# Nanobody substitutions against a type III secretion needle protein

The target is the E component of the type III secretion system needle from Paraburkholderia.

Target sequence: MNLDDEMRDLRQADDAISAAQSRIGRQFELLQALDRDGHNTGQAEKLLAEMQKALQVMIQYRATIAAAIDSIKAKKL

Starting nanobody, numbered sequentially along the chain: DVQLQASGGGSVQAGGSLRLSCVASQNLSSGTLMGWYRQVPGSQRERVALIGNTATLYAGSVEGRFTISRDNAKNSIYLQMNNLKPEDSAVYYCRASENEEYWGQGTQVTVSS

Here is the predicted structure of the unmutated complex.
Amino acid sequence: MNLDDEMRDLRQADDAISAAQSRIGRQFELLQALDRDGHNTGQAEKLLAEMQKALQVMIQYRATIAAAIDSIKAKKL
Amino acid sequence: DVQLQASGGGSVQAGGSLRLSCVASQNLSSGTLMGWYRQVPGSQRERVALIGNTATLYAGSVEGRFTISRDNAKNSIYLQMNNLKPEDSAVYYCRASENEEYWGQGTQVTVSS
């Protein structure tokens, strides 16, 4: 992997994380609306939990890319 | 194996305040979905508050009175409960959703008239 490939992967990971955070925010709003209207919230809460788990995987993946970039830069010194 | 330890419950008069703490035995991811639930004997467990990475959510019955917060450095969440009412009396449980669902053992909150 060269630096350009890792930098592209980092931008893609950041975009995916930002999109996931936006979807999670909307899922919180849906859950609150269901509570307010007296609807069952079990499925929506379960989905929110899965979305949070997926976000954590994305964050970990970004961390591995960032470490790879740091390693490449260190070798050039 | 993650263990959640809830504490901070107790007895208080109506209008009083309590702060609950929930400490995880291991580091959880900083955005792990966590929350507080409560249960009165004979009733279903009720969601009180949730906290994710940046978002929070409260049950309508506690909005404006309760505040959930997170301290990732201490692997902890908190529930600040103000203007407590007798109907807030329950066992309060913390929850974390990581790879698995984890529940604390609960802490009793009793609010007297």
């Amino acid at each position: 992997m060269n630096l350009d490939d890792e930098m592209r992967d980092l931008r893609q990971a950041d975009d995916a994380i930002s999109a996931a955070q936006s979807r999670i925010g909307r899922q919180f709003e849906l859950l609150q609306a269901l509570d307010r209207d007296g609807h069952n919230t079990g499925q929506a809460e379960k989905l929110l939990a899965e979305m949070q788990k997926a976000l954590q995987v994305m964050i970990q993946y970004r961390a591995t890319i960032a470490a790879a970039i740091d390693s490449i830069k260190a070798k050039k010194l | 194996d993650v263990q959640l330890q809830a504490s901070g419950g107790g007895s208080v008069q109506a209008g009083g305040s309590l702060r609950l703490s929930c400490v995880a035995s291991q580091n959880l991811s900083s955005g792990t979905l966590m929350g507080w639930y409560r249960q009165v004997p004979g009733s279903q467990r009720e969601r009180v508050a949730l906290i994710g990475n940046t978002a929070t959510l409260y049950a309508g019955s506690v909005e404006g009175r309760f505040t959930i917060s997170r301290d990732n450095a201490k692997n902890s969440i908190y529930l600040q409960m103000n203007n407590l009412k007798p109907e807030d009396s329950a066992v309060y449980y913390c929850r974390a959703s990581e790879n698995e669902e984890y529940w604390g053992q609960g802490t009793q909150v009793t609010v007297s008239s």

All structures and outcomes here come from computed predictions, and none from a binding measurement.

## 1. Mutant T32S/L57I/N99D

With T32S/L57I/N99D, predicted affinity decreases. The nanobody loses a methyl group at Thr32 in CDR1, gains a β-branched side chain at Leu57 in CDR2 and picks up a negative charge at Asn99 in CDR3. Neither this mutant nor the starting sequence docks convincingly, so contacts cannot explain the drop. The starting sequence remains the working design.

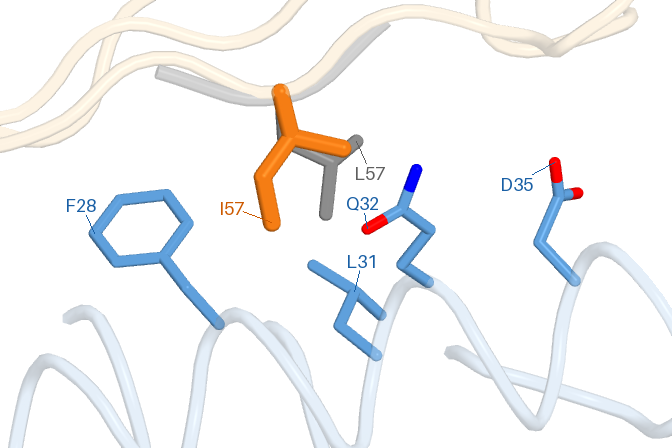
L57I, with the old side chain in gray, the new one in orange and target Phe28, Leu31, Gln32 and Asp35 in blue. Only one of the repeated predictions is pictured each time, with dashes for its possible hydrogen bonds; a bond that most other predictions lack is treated as absent in the text.

## 2. Mutant L57F/R95N

L57F/R95N is less likely to bind, by the model. It puts an aromatic ring in CDR2 and replaces the long, positive Arg95 of CDR3 with a short, neutral amide. The placement is still unreliable, and either substitution could be responsible. Both are dropped.

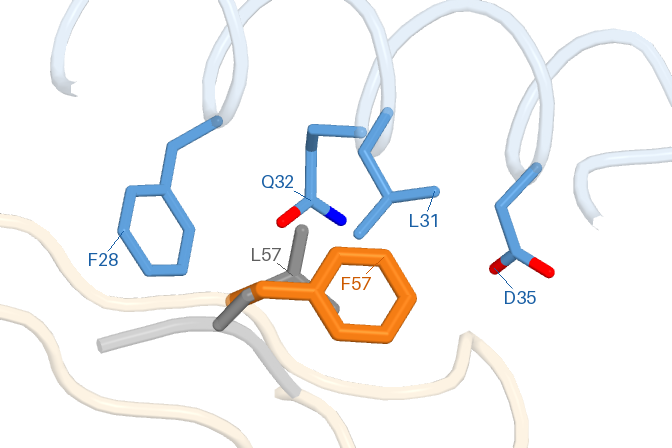
L57F beside target Phe28, Leu31, Gln32 and Asp35.

## 3. Mutant G52T

G52T alone decreases predicted affinity. Glycine fits tight spaces and allows backbone angles that threonine cannot easily adopt, so the nanobody's CDR2 may need that freedom. There is no dependable pose to check this against. Gly52 stays.

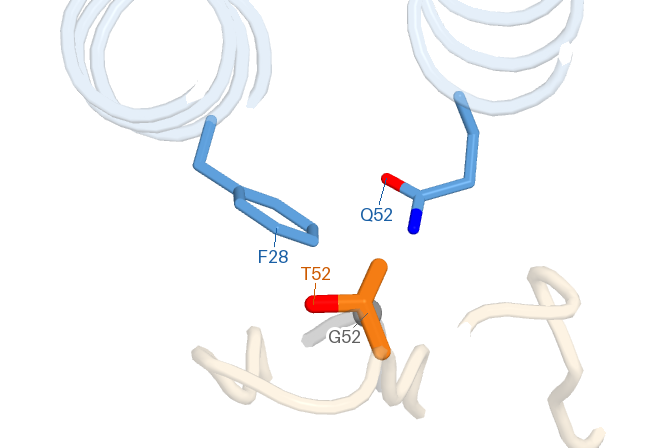
G52T with target Phe28 and Gln52.

## 4. Mutant N53H

N53H leaves predicted affinity about the same. Exchanging this CDR2 amide for a bulkier polar ring still gives no well-defined complex, and the working design keeps Asn53.

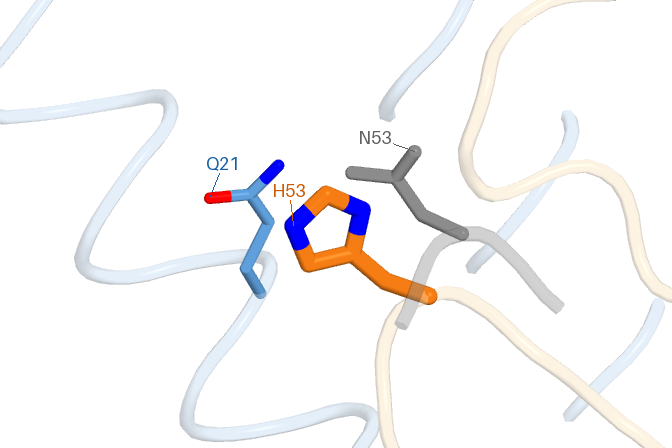
N53H with target Gln21.

## 5. Mutant N53I/R95I/E98R

By the model, N53I/R95I/E98R is less likely to bind. Isoleucines replace polar residues in CDR2 and CDR3, and the charge at CDR3 position 98 is reversed. The docking remains too uncertain to show which change hurts, and none is kept.

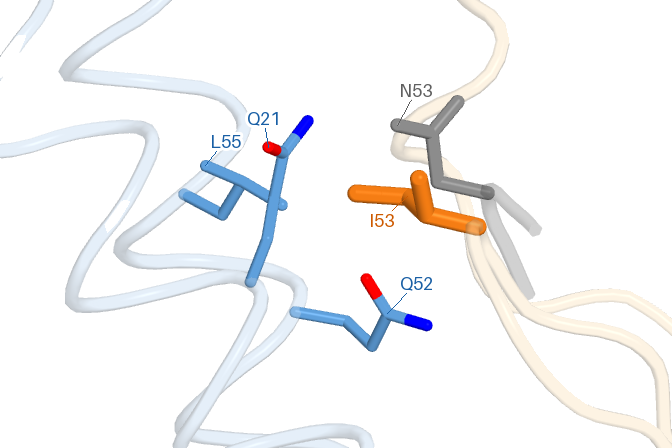
N53I near target Gln21, Gln52 and Leu55.

## 6. Mutant N53S/L57A

Predicted affinity increases with N53S/L57A, and the nanobody now settles into a credible pose. Both CDR2 side chains get smaller. Ala57 rests against target Phe28, Leu31 and Gln32, a largely nonpolar helical patch that suits a methyl group. Ser53 makes no consistent contact with the target.

Trimming the loop may let it approach the helix more closely, although the two substitutions cannot be credited separately. This mutant becomes the working design.

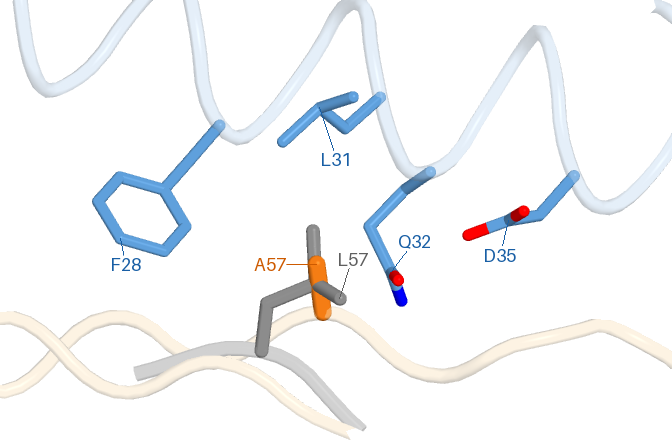
L57A with target Phe28, Leu31, Gln32 and Asp35.

## 7. Mutant G31N/A57L/E100Q

G31N/A57L/E100Q decreases predicted affinity relative to the new working design. In CDR1, Gly31 only grazes target Gln52, whereas Asn31 hydrogen-bonds to it through the backbone and leans on target Leu55. The restored Leu57 covers the same patch as alanine. CDR3 position 100 stays essentially off the target as either glutamate or glutamine, and framework Arg47 gains a hydrogen bond to target Thr41.

These added contacts do not account for the loss, so a busier interface need not be a better one. The mutant is set aside.

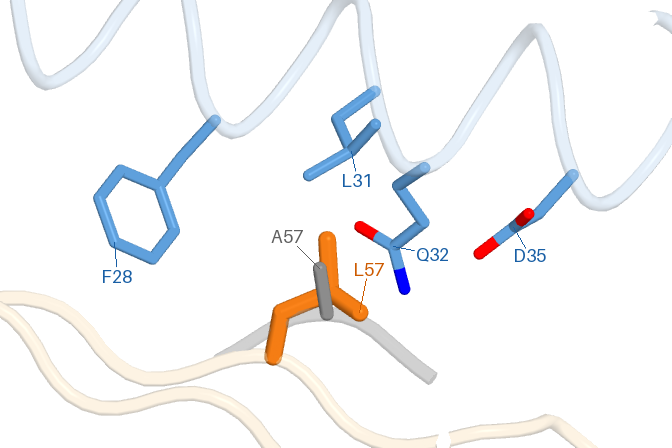
A57L against target Phe28, Leu31, Gln32 and Asp35.

## 8. Mutant A57L/N99D

A57L/N99D is about as likely to bind as the working design, by the model. Leu57 again meets target Phe28, Leu31 and Gln32, and the bond from nanobody Arg47 to target Thr41 reappears. Asp99 could in principle pair with target Lys53, but it only brushes that residue, just as Asn99 does.

Leucine therefore seems tolerable at position 57. That hints that Ser53 matters in mutant 6 and that the loss in mutant 7 involves its other substitutions, though N99D clouds the comparison. The working design is unchanged.

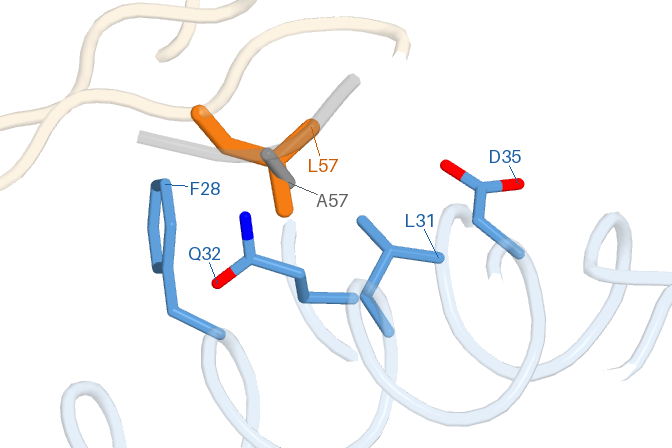
A57L with target Phe28, Leu31, Gln32 and Asp35.

## 9. Mutant A57K/N99G

Predicted affinity decreases sharply with A57K/N99G, and the model can no longer place the nanobody reliably. Lysine brings a charge to where Ala57 meets target Phe28, Leu31 and Gln32, and burying it there would probably be costly. Glycine removes the Asn99 side chain, which only skims target Lys53, but it may also loosen CDR3. Neither is carried forward.

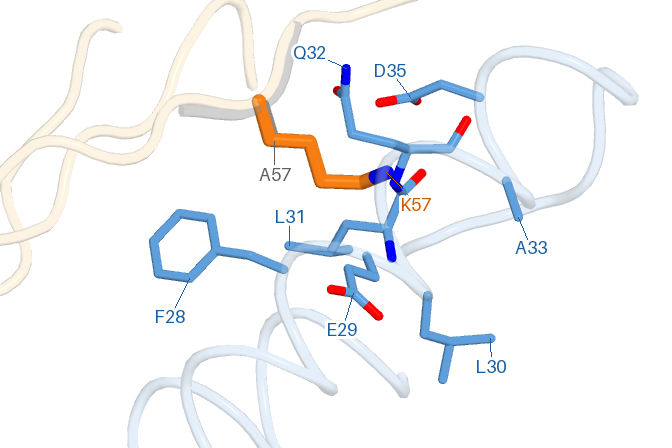
A57K laid onto the earlier design's pose, among target residues including Phe28, Leu31, Gln32 and Asp35.

## 10. Mutant I51L/A59Y/S97D

I51L/A59Y/S97D is far less likely to bind, by the model. All three original residues make only light contact: Ile51 with target Phe28, Ala59 with target Asp35, and Ser97 with target Ala49, Gln52 and Lys53. The mutant has no stable docking to compare.

A tyrosine in place of Ala59 may crowd the helix, while Asp97 could be repelled by target Glu45, a turn away from Ala49. Even the leucine could alter CDR2 packing. The cause is unresolved, and all three are discarded.

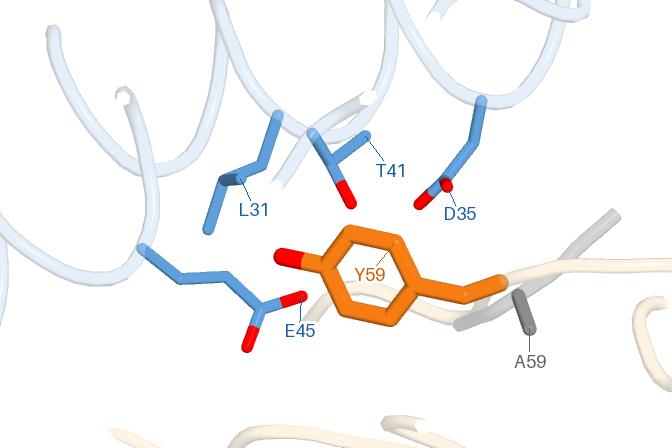
A59Y laid onto the earlier design's pose, with target Leu31, Asp35, Thr41 and Glu45.

## 11. Mutant G52P/Y58W/R95K

G52P/Y58W/R95K brings a large decrease in predicted affinity. In the working design, Gly52 just reaches target Phe28, Tyr58 forms a backbone hydrogen bond with target Gln32, and Arg95 grazes target Ala49. That arrangement is lost in the mutant.

Proline is a plausible culprit, since it restricts the backbone where threonine also fares poorly. The larger ring of Trp58 or the missing guanidinium at position 95 could contribute too. None is kept.

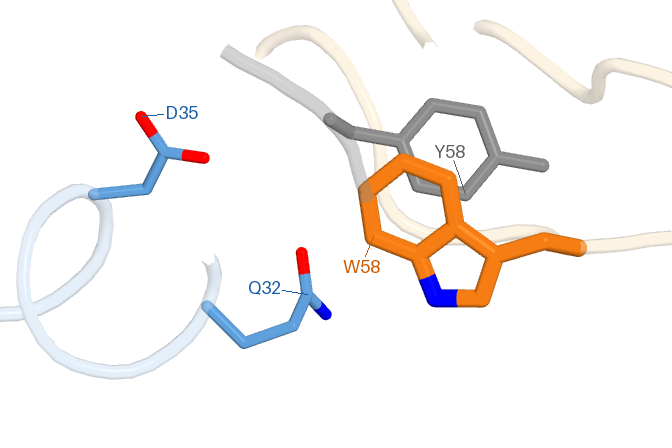
Y58W laid onto the earlier design's pose, with target Gln32 and Asp35.

## 12. Mutant E101R

With E101R alone, predicted affinity decreases. Glu101 in CDR3 forms a salt bridge with target Lys53, and with arginine there the complex becomes uncertain. Turning an attractive charge pair into a repulsive one is the likely reason. Glu101 stays.

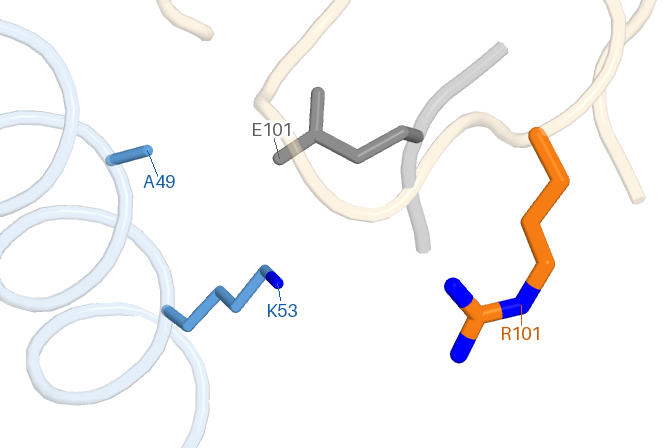
E101R laid onto the earlier design's pose, with target Ala49 and Lys53.

## 13. Mutant G31L

G31L makes the nanobody more likely to bind, by the model. Where Gly31 hardly reaches target Gln52, the leucine forms a backbone hydrogen bond with it and nestles against target Gln21, Leu55 and Ile59. Nanobody Thr56 also gains a backbone hydrogen bond to target Gln32.

This is a single substitution, so the gain belongs to it. Asn31 in mutant 7 also bonds to Gln52 through the backbone, which suggests that leucine's advantage lies in covering nonpolar surface, though that mutant carries other changes. G31L joins the working design.

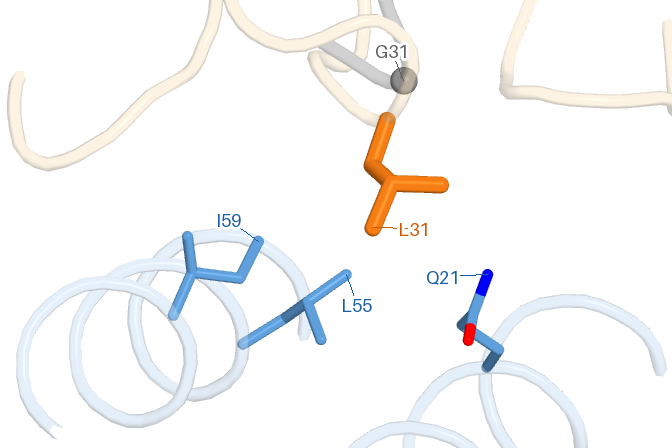
G31L with target Gln21, Leu55 and Ile59.

## 14. Mutant T54R/A55G/S97Y

Predicted affinity increases with T54R/A55G/S97Y. In CDR2, Thr54 has no lasting target contact, but the longer Arg54 hydrogen-bonds to target Gln21 and lies along it and Ile24. Gly55 gives up most of the contact that Ala55 has with target Phe28. In CDR3, Ser97 only skims target Ala49 and Gln52, while Tyr97 rests on Ala49 and hydrogen-bonds to target Glu45.

The surrounding contacts shift as well. Nanobody Leu31 trades target Ile59 for Gln56, Leu33 trades target Gln52 for Ala49, and Leu50 comes up against target Glu45. Thr56 loses its bond to target Gln32.

Arginine and tyrosine both combine a packing surface with a polar tip, which plausibly suits these mixed patches, but no substitution is tested alone. All three enter the working design.

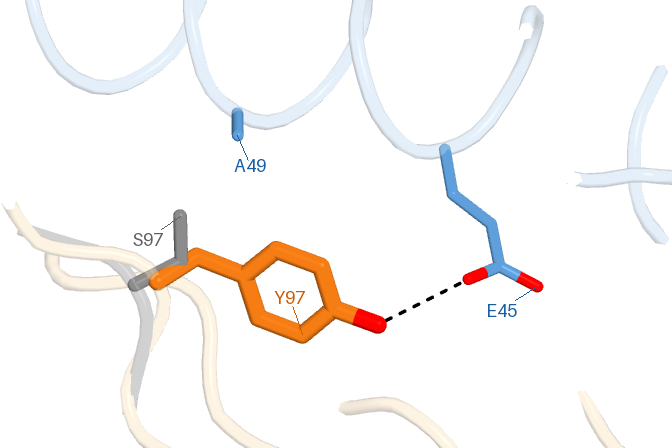
S97Y with target Glu45 and Ala49, the old binder laid onto the new pose.

## 15. Mutant S53A/G55P

S53A/G55P is less likely to bind, by the model. Ser53 now hydrogen-bonds to target Gln52 in the working design, whereas alanine lacks the hydroxyl and only brushes target Gln21. Pro55 makes fuller contact with target Phe28 than glycine does.

The neighbors slip back toward their earlier arrangement. Nanobody Leu31 regains target Gln21 and Ile59 but loses Gln56, Leu33 returns from target Ala49 to Gln52, and Leu50 leaves target Glu45. The missing hydrogen bond, a stiffer CDR2 or both may outweigh the extra packing. Ser53 and Gly55 stay.

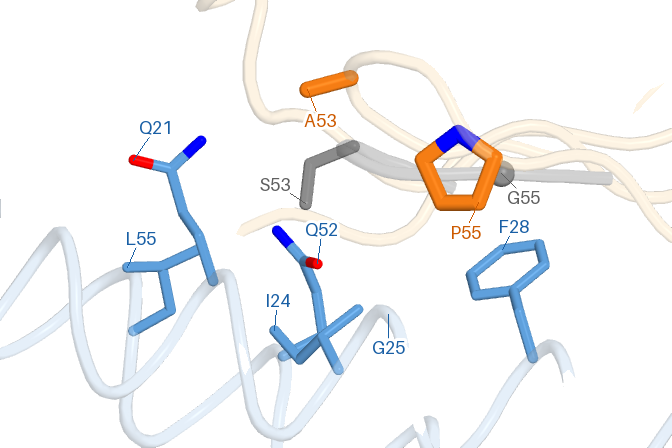
S53A/G55P with target Gln21, Ile24, Gly25, Phe28, Gln52 and Leu55.

## 16. Mutant L50S/G52D

With L50S/G52D, predicted affinity decreases steeply and the defined pose disappears. Serine removes most of the Leu50 side chain that sits against target Glu45. Aspartate adds bulk and charge where Gly52 lies just within reach of target Phe28 and Gln52. Poor results with threonine and proline also point to position 52, but L50S may share the blame. Neither is kept.

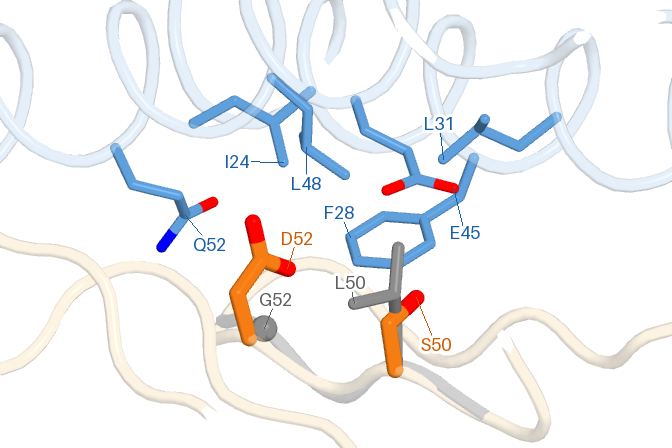
L50S/G52D laid onto the earlier design's pose, with target Ile24, Phe28, Leu31, Glu45, Leu48 and Gln52.

## The final design and what the target wants

The best design is mutant 14, which carries G31L/N53S/T54R/A55G/L57A/S97Y. By the model, it is far more likely to bind than the starting nanobody, although confidence in its interface is only moderate.

Final sequence: DVQLQASGGGSVQAGGSLRLSCVASQNLSSLTLMGWYRQVPGSQRERVALIGSRGTAYAGSVEGRFTISRDNAKNSIYLQMNNLKPEDSAVYYCRAYENEEYWGQGTQVTVSS

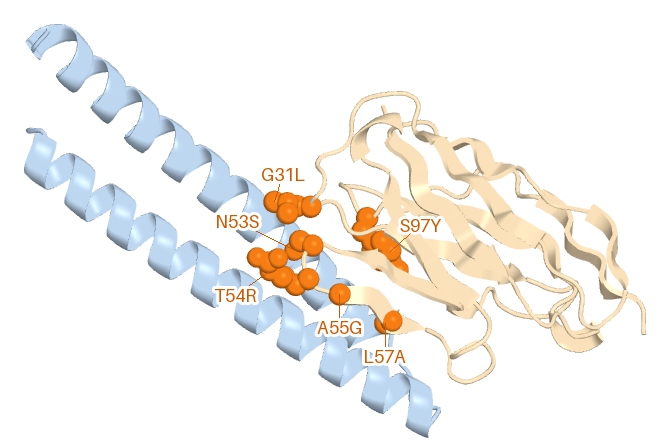
The final complex, with the target in pale blue, the nanobody in pale orange and side chains that differ from the start as orange spheres.

The predictions favor nonpolar CDR1 side chains against the target's helical surface. Nanobody Leu31, the only gain traced to a single substitution, covers target Leu55 and Gln56 and makes a backbone hydrogen bond with Gln52. Nanobody Leu33 covers target Leu48 and Ala49.

In CDR2, they favor a compact loop, with glycine at position 52, a small hydroxyl at 53 to bond with target Gln52, and alanine at 57 against target Leu31, where leucine also seems acceptable. Tyr58 holds target Gln32 through a backbone hydrogen bond. Long side chains with polar tips appear useful at position 54, reaching target Gln21 and Ile24, and at CDR3 position 97, reaching target Glu45 and Ala49, though these two arrive together with Gly55.

The unmutated framework supplies complementary polar groups. Nanobody Arg47 forms salt bridges with target Asp35 and Glu45, and Glu63 pairs with target Arg36. Target Glu45 also takes a hydrogen bond from nanobody Tyr37 and lies against Leu50.

The predictions argue against replacing nanobody Gly52 and against arginine at position 101, even though the Glu101 salt bridge to target Lys53 is not among the final contacts. On weaker evidence from combined substitutions, they also disfavor a charge at 57, an acid at 97, a bulky ring at 59, proline at 55, and the loss of Leu50, Ser53 or Arg95.